# Refining a minibinder against a Burkholderia ubonensis acyl-CoA thioesterase

Target, the acyl-CoA thioesterase: MKQGTILNISRRLVMSKDLNGSHRLFGGTILSWIDEQAYVEAISLLDADNVVTRYISEVEFISGAKVGDVVEVRTVFCKTGRTSITLKVEVFNFTTQKVIATANEVVMVNVDKSGLPLMCKQPHPSVNNDAS

Starting minibinder, 74 residues: DDDDFEPDDEVLAVLDEVLSEVRRRGGNVSLAEMKALFVQRYRDSGVLSEADIERYYRQNAVTFPGILKLLRSQ

The predicted pose of the binder on its target:
């Protein structure tokens, strides 16, 4: 799989619990959406039983949302390692057409039941064909 | 717009209830049923006058088709 491949896009409905007292998205809520999307993507791409978040890069919080807005969480493939996958995740307000936040580097690690790093069963679906 | 207002936490909590109920139904409601649910939940709550219920409905209603489409796809 090439770097920059657009992966899954999920959509979420903004609820008041997602907003702080100033009616802006909680930074923690945005981070949870990023982490959850990266988790699901990593499970699928690595054919993993479980993954953990090792690293989330700096996140720029650009814009917000209101209750009832539809938010897209978009994932882009960056690279794989022996036990890991690196993704870019963008949170986009589909209703307003504005970017909410971006994490350029999210690293998910394949782990065993004890939480130790585990070599991926299939670290990349096209690994044998990617000579570039 | 003169018809728009900023909801407080009580008003938002009722909107959450409406959206949560529509989500529990998988978006399997018509727009008319969604309006009826919206209006009834606000009436029962007492957080808005009748005039303000209709005003707030108009403010939100433009987003309801997209919300239902999303919920039906999940």
């Amino acid at each position: 799989m090439k770097q920059g491949t657009i992966l899954n896009i999920s959509r979420r409905l903004v609820m008041s619990k997602d907003l702080n007292g100033s009616h802006r998205l909680f930074g923690g809520t945005i981070l949870s959406w990023i982490d959850e999307q990266a988790y699901v993507e990593a499970i699928s791409l690595l054919d993993a039983d479980n993954v953990v978040t090792r690293y989330i890069s700096e996140v720029e919080f650009i814009s917000g949302a209101k209750v009832g807005d539809v938010v897209e969480v978009r994932t882009v493939f960056c690279k794989t390692g022996r036990t890991s996958i690196t993704l870019k995740v963008e949170v986009f307000n589909f209703t307003t057409q504005k970017v909410i936040a971006t994490a350029n580097e999210v690293v998910m690690v394949n782990v065993d039941k004890s939480g130790l790093p585990l070599m991926c069963k299939q670290p990349h679906p096209s690994v044998n064909n990617d000579a570039s | 717009d003169d018809d728009d207002f900023e909801p407080d936490d009580e008003v938002l909590a009722v909107l959450d209830e409406v959206l949560s109920e529509v989500r529990r139904r998988g978006g399997n409601v018509s727009l008319a049923e969604m309006k009826a649910l919206f209006v009834q939940r606000y009436r029962d709550s007492g957080v808005l006058s009748e005039a303000d219920i209709e005003r707030y409905y108009r403010q939100n209603a433009v987003t309801f088709p997209g919300i239902l489409k999303l919920l039906r796809s999940q």

The target site combines strand residues R11, L13, G68 and V70 with loop residues M15 and V67 and helical S16. From binder helix 1, L12, L15, L19 and R23 cover the nonpolar patch of target L13, M15 and V67, while D9 and D16 hydrogen-bond to target H23 and S16, respectively. Binder helix 3 contributes I67 and L70.

None of these binders has been made or tested; all structures and binding effects are predictions. Each variant is built on and compared with the reference, the best design so far.

## 1. D16A/S20A

The D16A/S20A variant is predicted to bind less strongly than the starting reference. Binder D16 lies against target M15 and hydrogen-bonds to the side chain and backbone of target S16, whereas binder S20 only grazes M15. No reliable pose emerges. Losing the hydrogen bonds is a plausible cause, though the two changes are not separated.

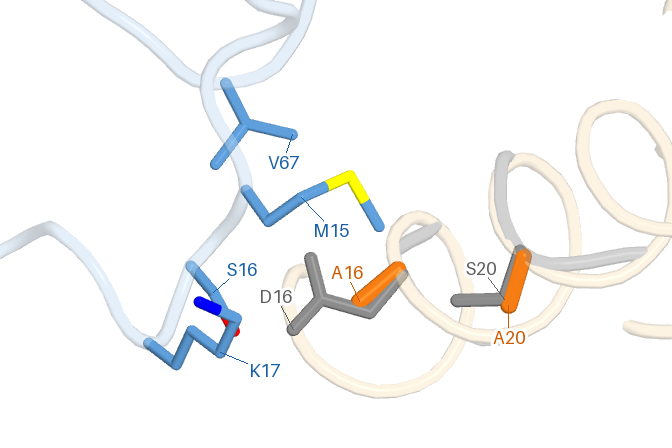
D16A/S20A laid onto the reference pose, with old side chains gray, new ones orange, and target M15, S16, K17 and V67 blue. Each close-up shows one of several predicted models, with close polar atoms joined by dashes; the text counts only contacts that most of the models share.

## 2. L15I

L15I: a worse binder in the prediction. Binder L15, on helix 1, rests against target V67, and the variant cannot be placed with confidence. Isoleucine is just as nonpolar but branches nearer the backbone, so shape probably matters here.

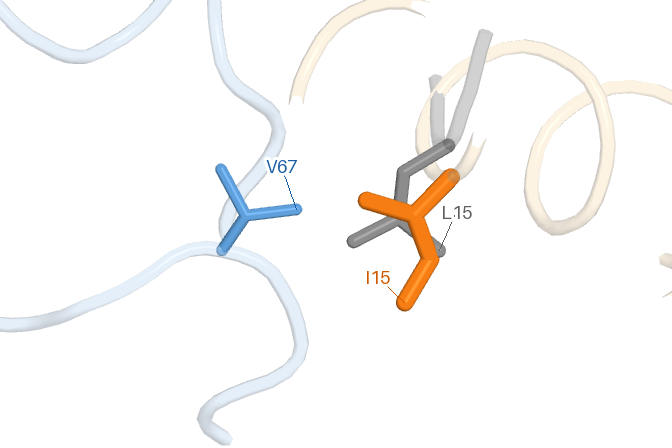
L15I beside target V67.

## 3. D16Q

The D16Q variant is expected to lose affinity, and its pose is uncertain. Glutamine can still form hydrogen bonds, but it is longer and neutral. Aspartate's short carboxylate may better fit the backbone and hydroxyl of target S16.

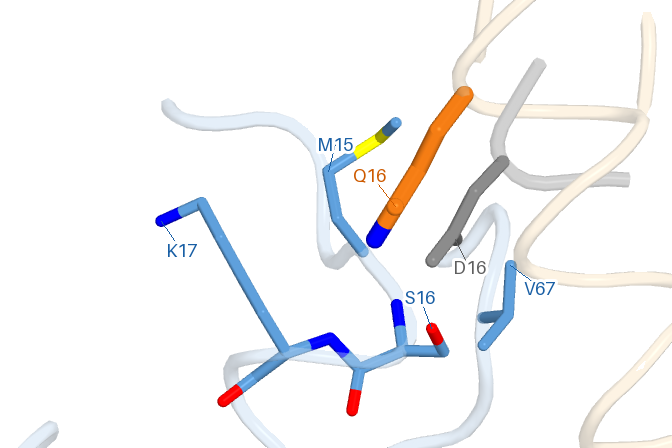
D16Q laid onto the reference pose, with target M15, S16, K17 and V67.

## 4. V29M/T63V

With V29M/T63V, computed affinity decreases. Binder loop residue V29 has no lasting target contact, and T63 on helix 3 just brushes target G68. Without a dependable pose, these sparse contacts leave the loss unexplained.

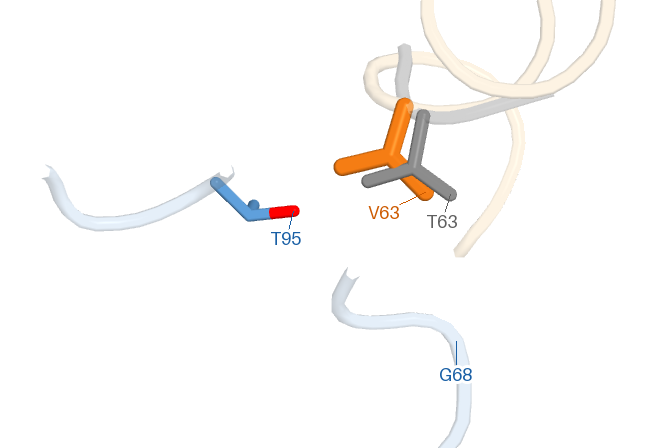
T63V near target G68 and T95.

## 5. V62P

The V62P variant is predicted to bind far more strongly and becomes the reference. Neither residue at this helix 3 position steadily touches the target, so contacts do not explain the gain. Proline restricts the backbone and might favor a shape suited to binding.

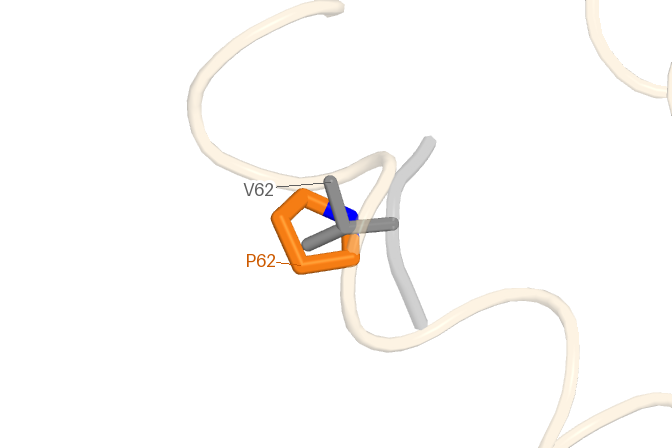
V62P, with no target residue close enough to draw.

## 6. P7R

P7R: a much worse predicted binder. Binder P7 sits in a loop, skimming target H23, and the variant has no trustworthy pose. Arginine may loosen the loop or disturb the local charge.

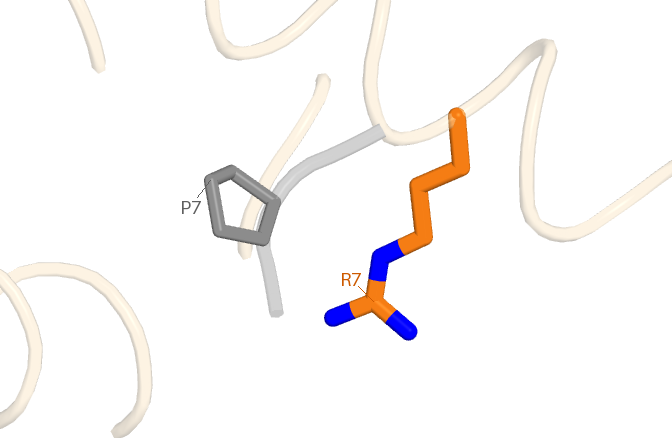
P7R laid onto the reference pose, with no target residue in range.

## 7. R23Q/L70A/Q74I

The R23Q/L70A/Q74I variant is expected to lose affinity. Binder Q23 gains a hydrogen bond to the target L13 backbone. Binder A70 gives up L13 but bonds through its own backbone to target R11, and binder I74 meets target S10 and R11.

Other contacts form too, but binder D9 and L12 release target H23, and L12 also leaves target V67. The gains apparently do not cover the losses.

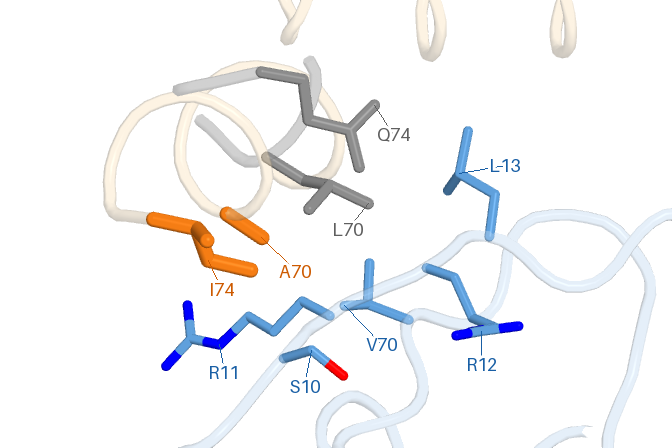
L70A/Q74I with target S10, R11, R12, L13 and V70.

## 8. I67S

With I67S, modelled affinity decreases sharply. Binder I67, on helix 3, covers target L13 and G68, and the serine variant finds no reliable placement. In this reference, a small polar residue probably leaves a gap in the packing.

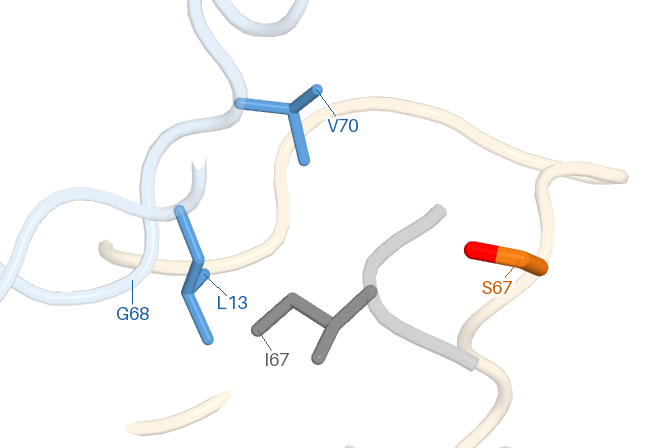
I67S laid onto the reference pose, with target L13, G68 and V70.

## 9. R23Q

The R23Q variant is predicted to bind less strongly than the reference. Binder R23 leans on target L13, plausibly through the nonpolar stretch of its long side chain. Glutamine, introduced alone, holds no steady contact, which may account for the decline.

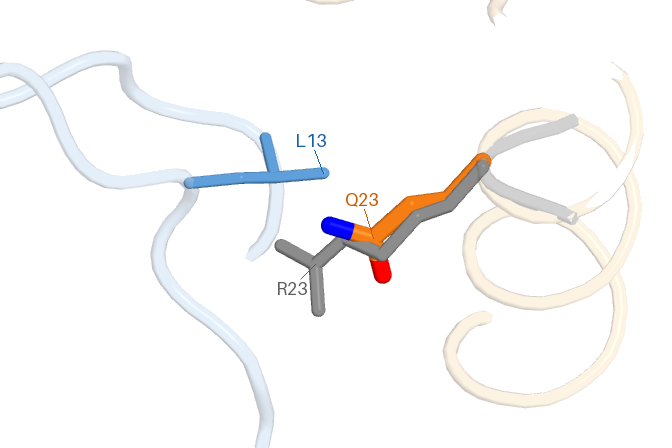
R23Q near target L13.

## 10. L70N

L70N: a far worse binder by prediction, with no dependable pose. Binder L70 nestles among target R11, L13 and V70. Asparagine brings a polar amide of similar size, which is probably costly to bury there.

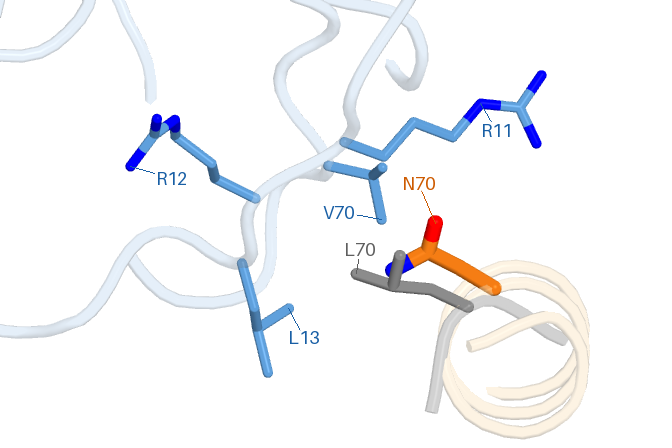
L70N with target R11, R12, L13 and V70.

## 11. L12F

The L12F variant is expected to lose affinity. On helix 1, phenylalanine keeps leucine's contacts with target H23 and V67 and adds target K66, but binder R23 comes off target L13. The larger ring may nudge the helix, trading one contact for another.

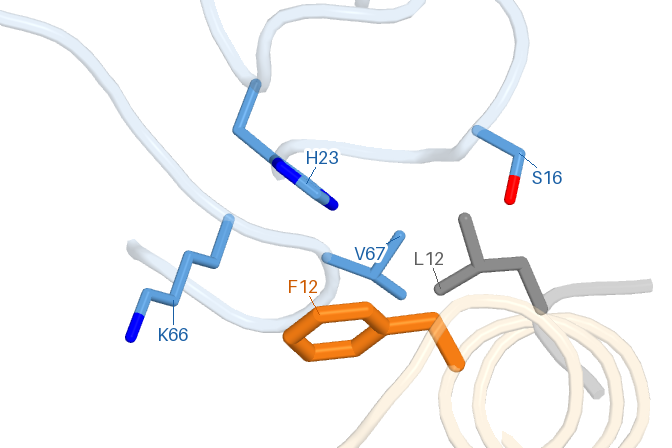
L12F among target S16, H23, K66 and V67.

## 12. D16N/L70A

With D16N/L70A, computed affinity falls steeply and the pose becomes uncertain. Asparagine removes the charge facing target S16, while alanine trims the side chain lying against target R11, L13 and V70. Either or both could be responsible.

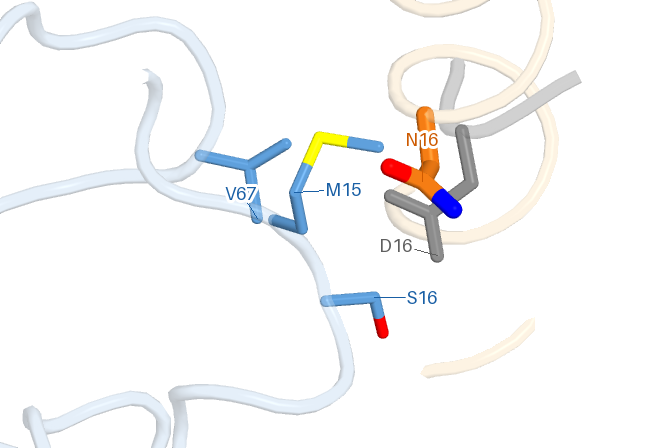
D16N with target M15, S16 and V67.

## 13. R23Q/I67S/L70A

The R23Q/I67S/L70A variant is predicted to bind more strongly, and these changes join V62P in the reference. The binder shifts on the target. Where larger side chains had packed, binder Q23 and S67 now hydrogen-bond to the backbones of target L13 and G68, respectively, and Q23 also touches target R12. Binder A70 fits against target V70 and F94 and bonds through its backbone to target R11.

Elsewhere, binder D16 gains a bond to the target K17 backbone and binder V22 reaches target L13. Binder L12 moves from target V67 to S16, and the contacts with target H23 disappear.

R23Q and I67S each fare worse alone, so the changes appear to cooperate. Smaller side chains at both 67 and 70 may let helix 3 settle where the new hydrogen bonds can form.

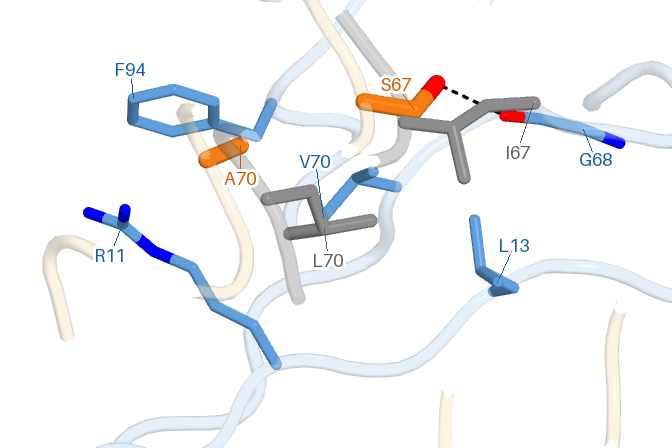
L70A/I67S, with the old binder laid onto the new pose beside target R11, L13, G68, V70 and F94.

## 14. L15F/L71K

L15F/L71K: a much worse predicted binder, lacking a reliable pose. In the reference, binder L15 contacts target V67, and binder L71 on helix 3 spans target R11, R12 and L13. The ring may crowd the interface, and lysine may be repelled by the arginines.

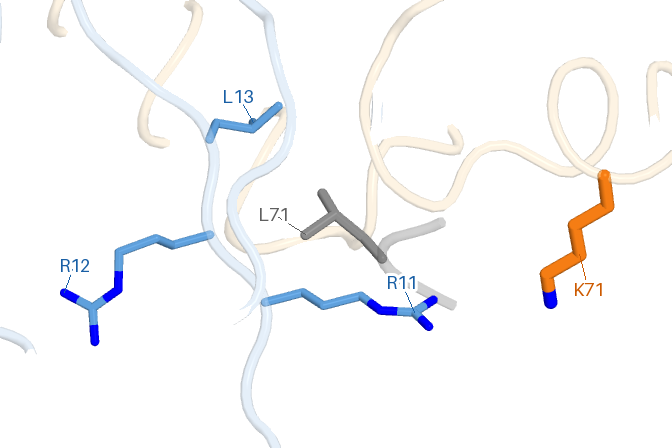
L71K laid onto the reference pose, with target R11, R12 and L13.

## 15. V11T/A70Y

The V11T/A70Y variant is expected to lose much of its affinity, and its placement is unresolved. Tyrosine probably overfills the space that binder A70 occupies beside target V70 and F94. Binder V11 has no steady target contact, but threonine there could unsettle helix 1.

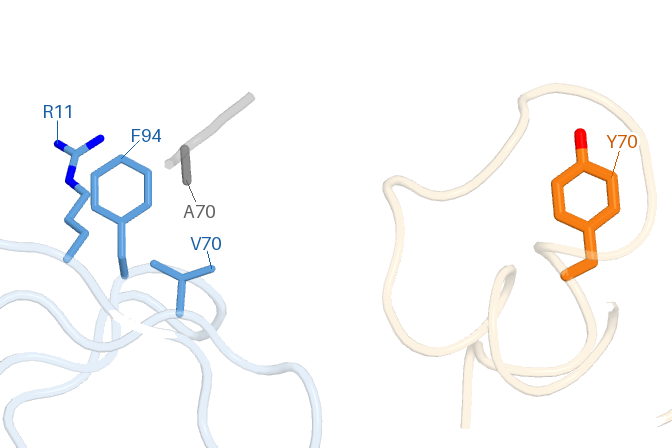
A70Y laid onto the reference pose, with target R11, V70 and F94.

## 16. L15Q/L19Q/Q23I

With L15Q/L19Q/Q23I, modelled affinity decreases greatly and no convincing pose remains. The glutamines put polar groups where leucines covered target V67, L13 and M15. Isoleucine cannot make a side-chain hydrogen bond to the target L13 backbone. Each change plausibly mismatches its surroundings, though their shares are unknown.

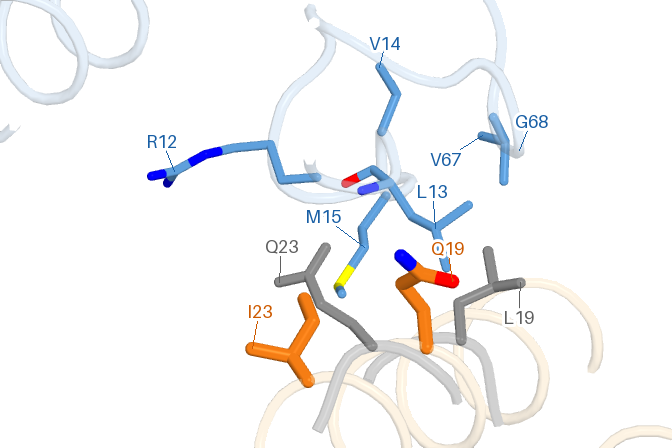
L19Q/Q23I laid onto the reference pose, near target R12, L13, M15 and V67.

## 17. N60M/Q74I

The N60M/Q74I variant is predicted to bind more strongly and becomes the reference. At the binder's tail, Q74 had touched target S10 and R11 and bonded to the R11 backbone; I74 instead lies against target I9 and R11. On helix 3, M60 grazes target V67, where asparagine had no steady contact, and binder T63 settles onto target G68.

Added nonpolar contact may explain the gain, but neither change is isolated. Q74I also appears in the unsuccessful variant 7, so its value may depend on context.

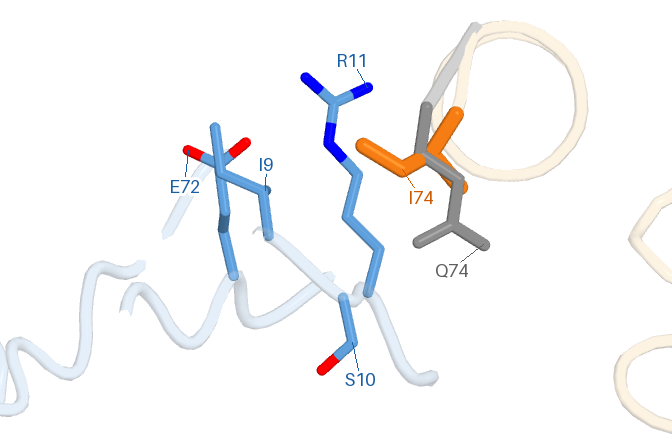
Q74I with target I9, S10, R11 and E72.

## 18. V11T/A51E/K69R

V11T/A51E/K69R: a far worse binder in the prediction, with no dependable pose. Binder V11 on helix 1 and A51 and K69 on helix 3 do not steadily touch the target, so contacts offer no explanation. An effect on the binder's own fold is possible.

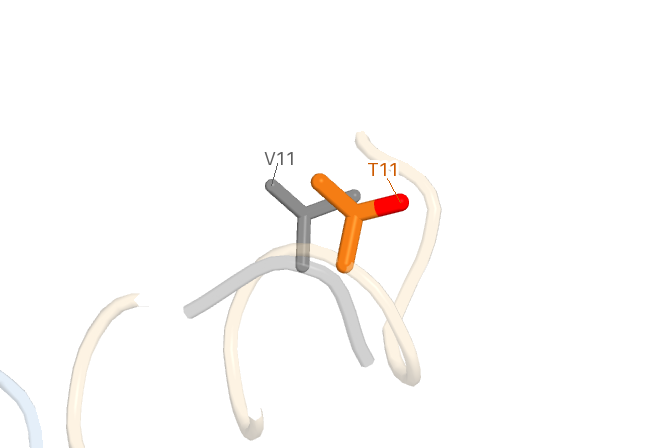
V11T laid onto the reference pose, with no target residue in range.

## The resulting design

The best design carries R23Q/N60M/V62P/I67S/L70A/Q74I. It is predicted to bind far better than the start, with a confidently modelled interface.

Final sequence: DDDDFEPDDEVLAVLDEVLSEVQRRGGNVSLAEMKALFVQRYRDSGVLSEADIERYYRQMAPTFPGSLKALRSI

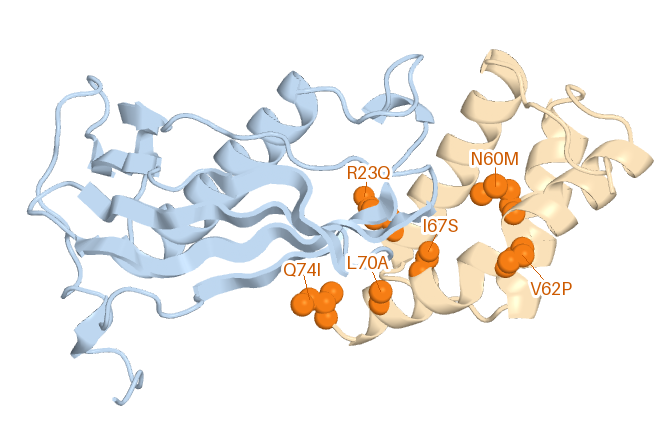
The final complex, with the target pale blue, the binder pale orange and the changed side chains as orange spheres.

## What this target wants from a binder

On binder helix 1, the predictions favor leucines at 15 and 19 to cover target V67, L13 and M15, and aspartate at 16 to hydrogen-bond with target S16 and the K17 backbone. Leucine is preferred to phenylalanine at 12, at least in the earlier pose.

Along the target's strands, they favor binder Q23, S67 and A70 as a set: two polar side chains that reach the target backbone, and a small one beside target V70 and F94. Nonpolar binder L71 and I74 extend the packing from target L13 to I9, and binder S73 hydrogen-bonds to target R11. Proline at binder position 62 is strongly favored despite having no steady contact.

The predictions argue against replacing binder D16 or P7, reshaping L15, or introducing Q23 or S67 alone. Less directly, the combined changes warn against polar residues at binder positions 15 and 19, a bulky ring at 70 and positive charge at 71.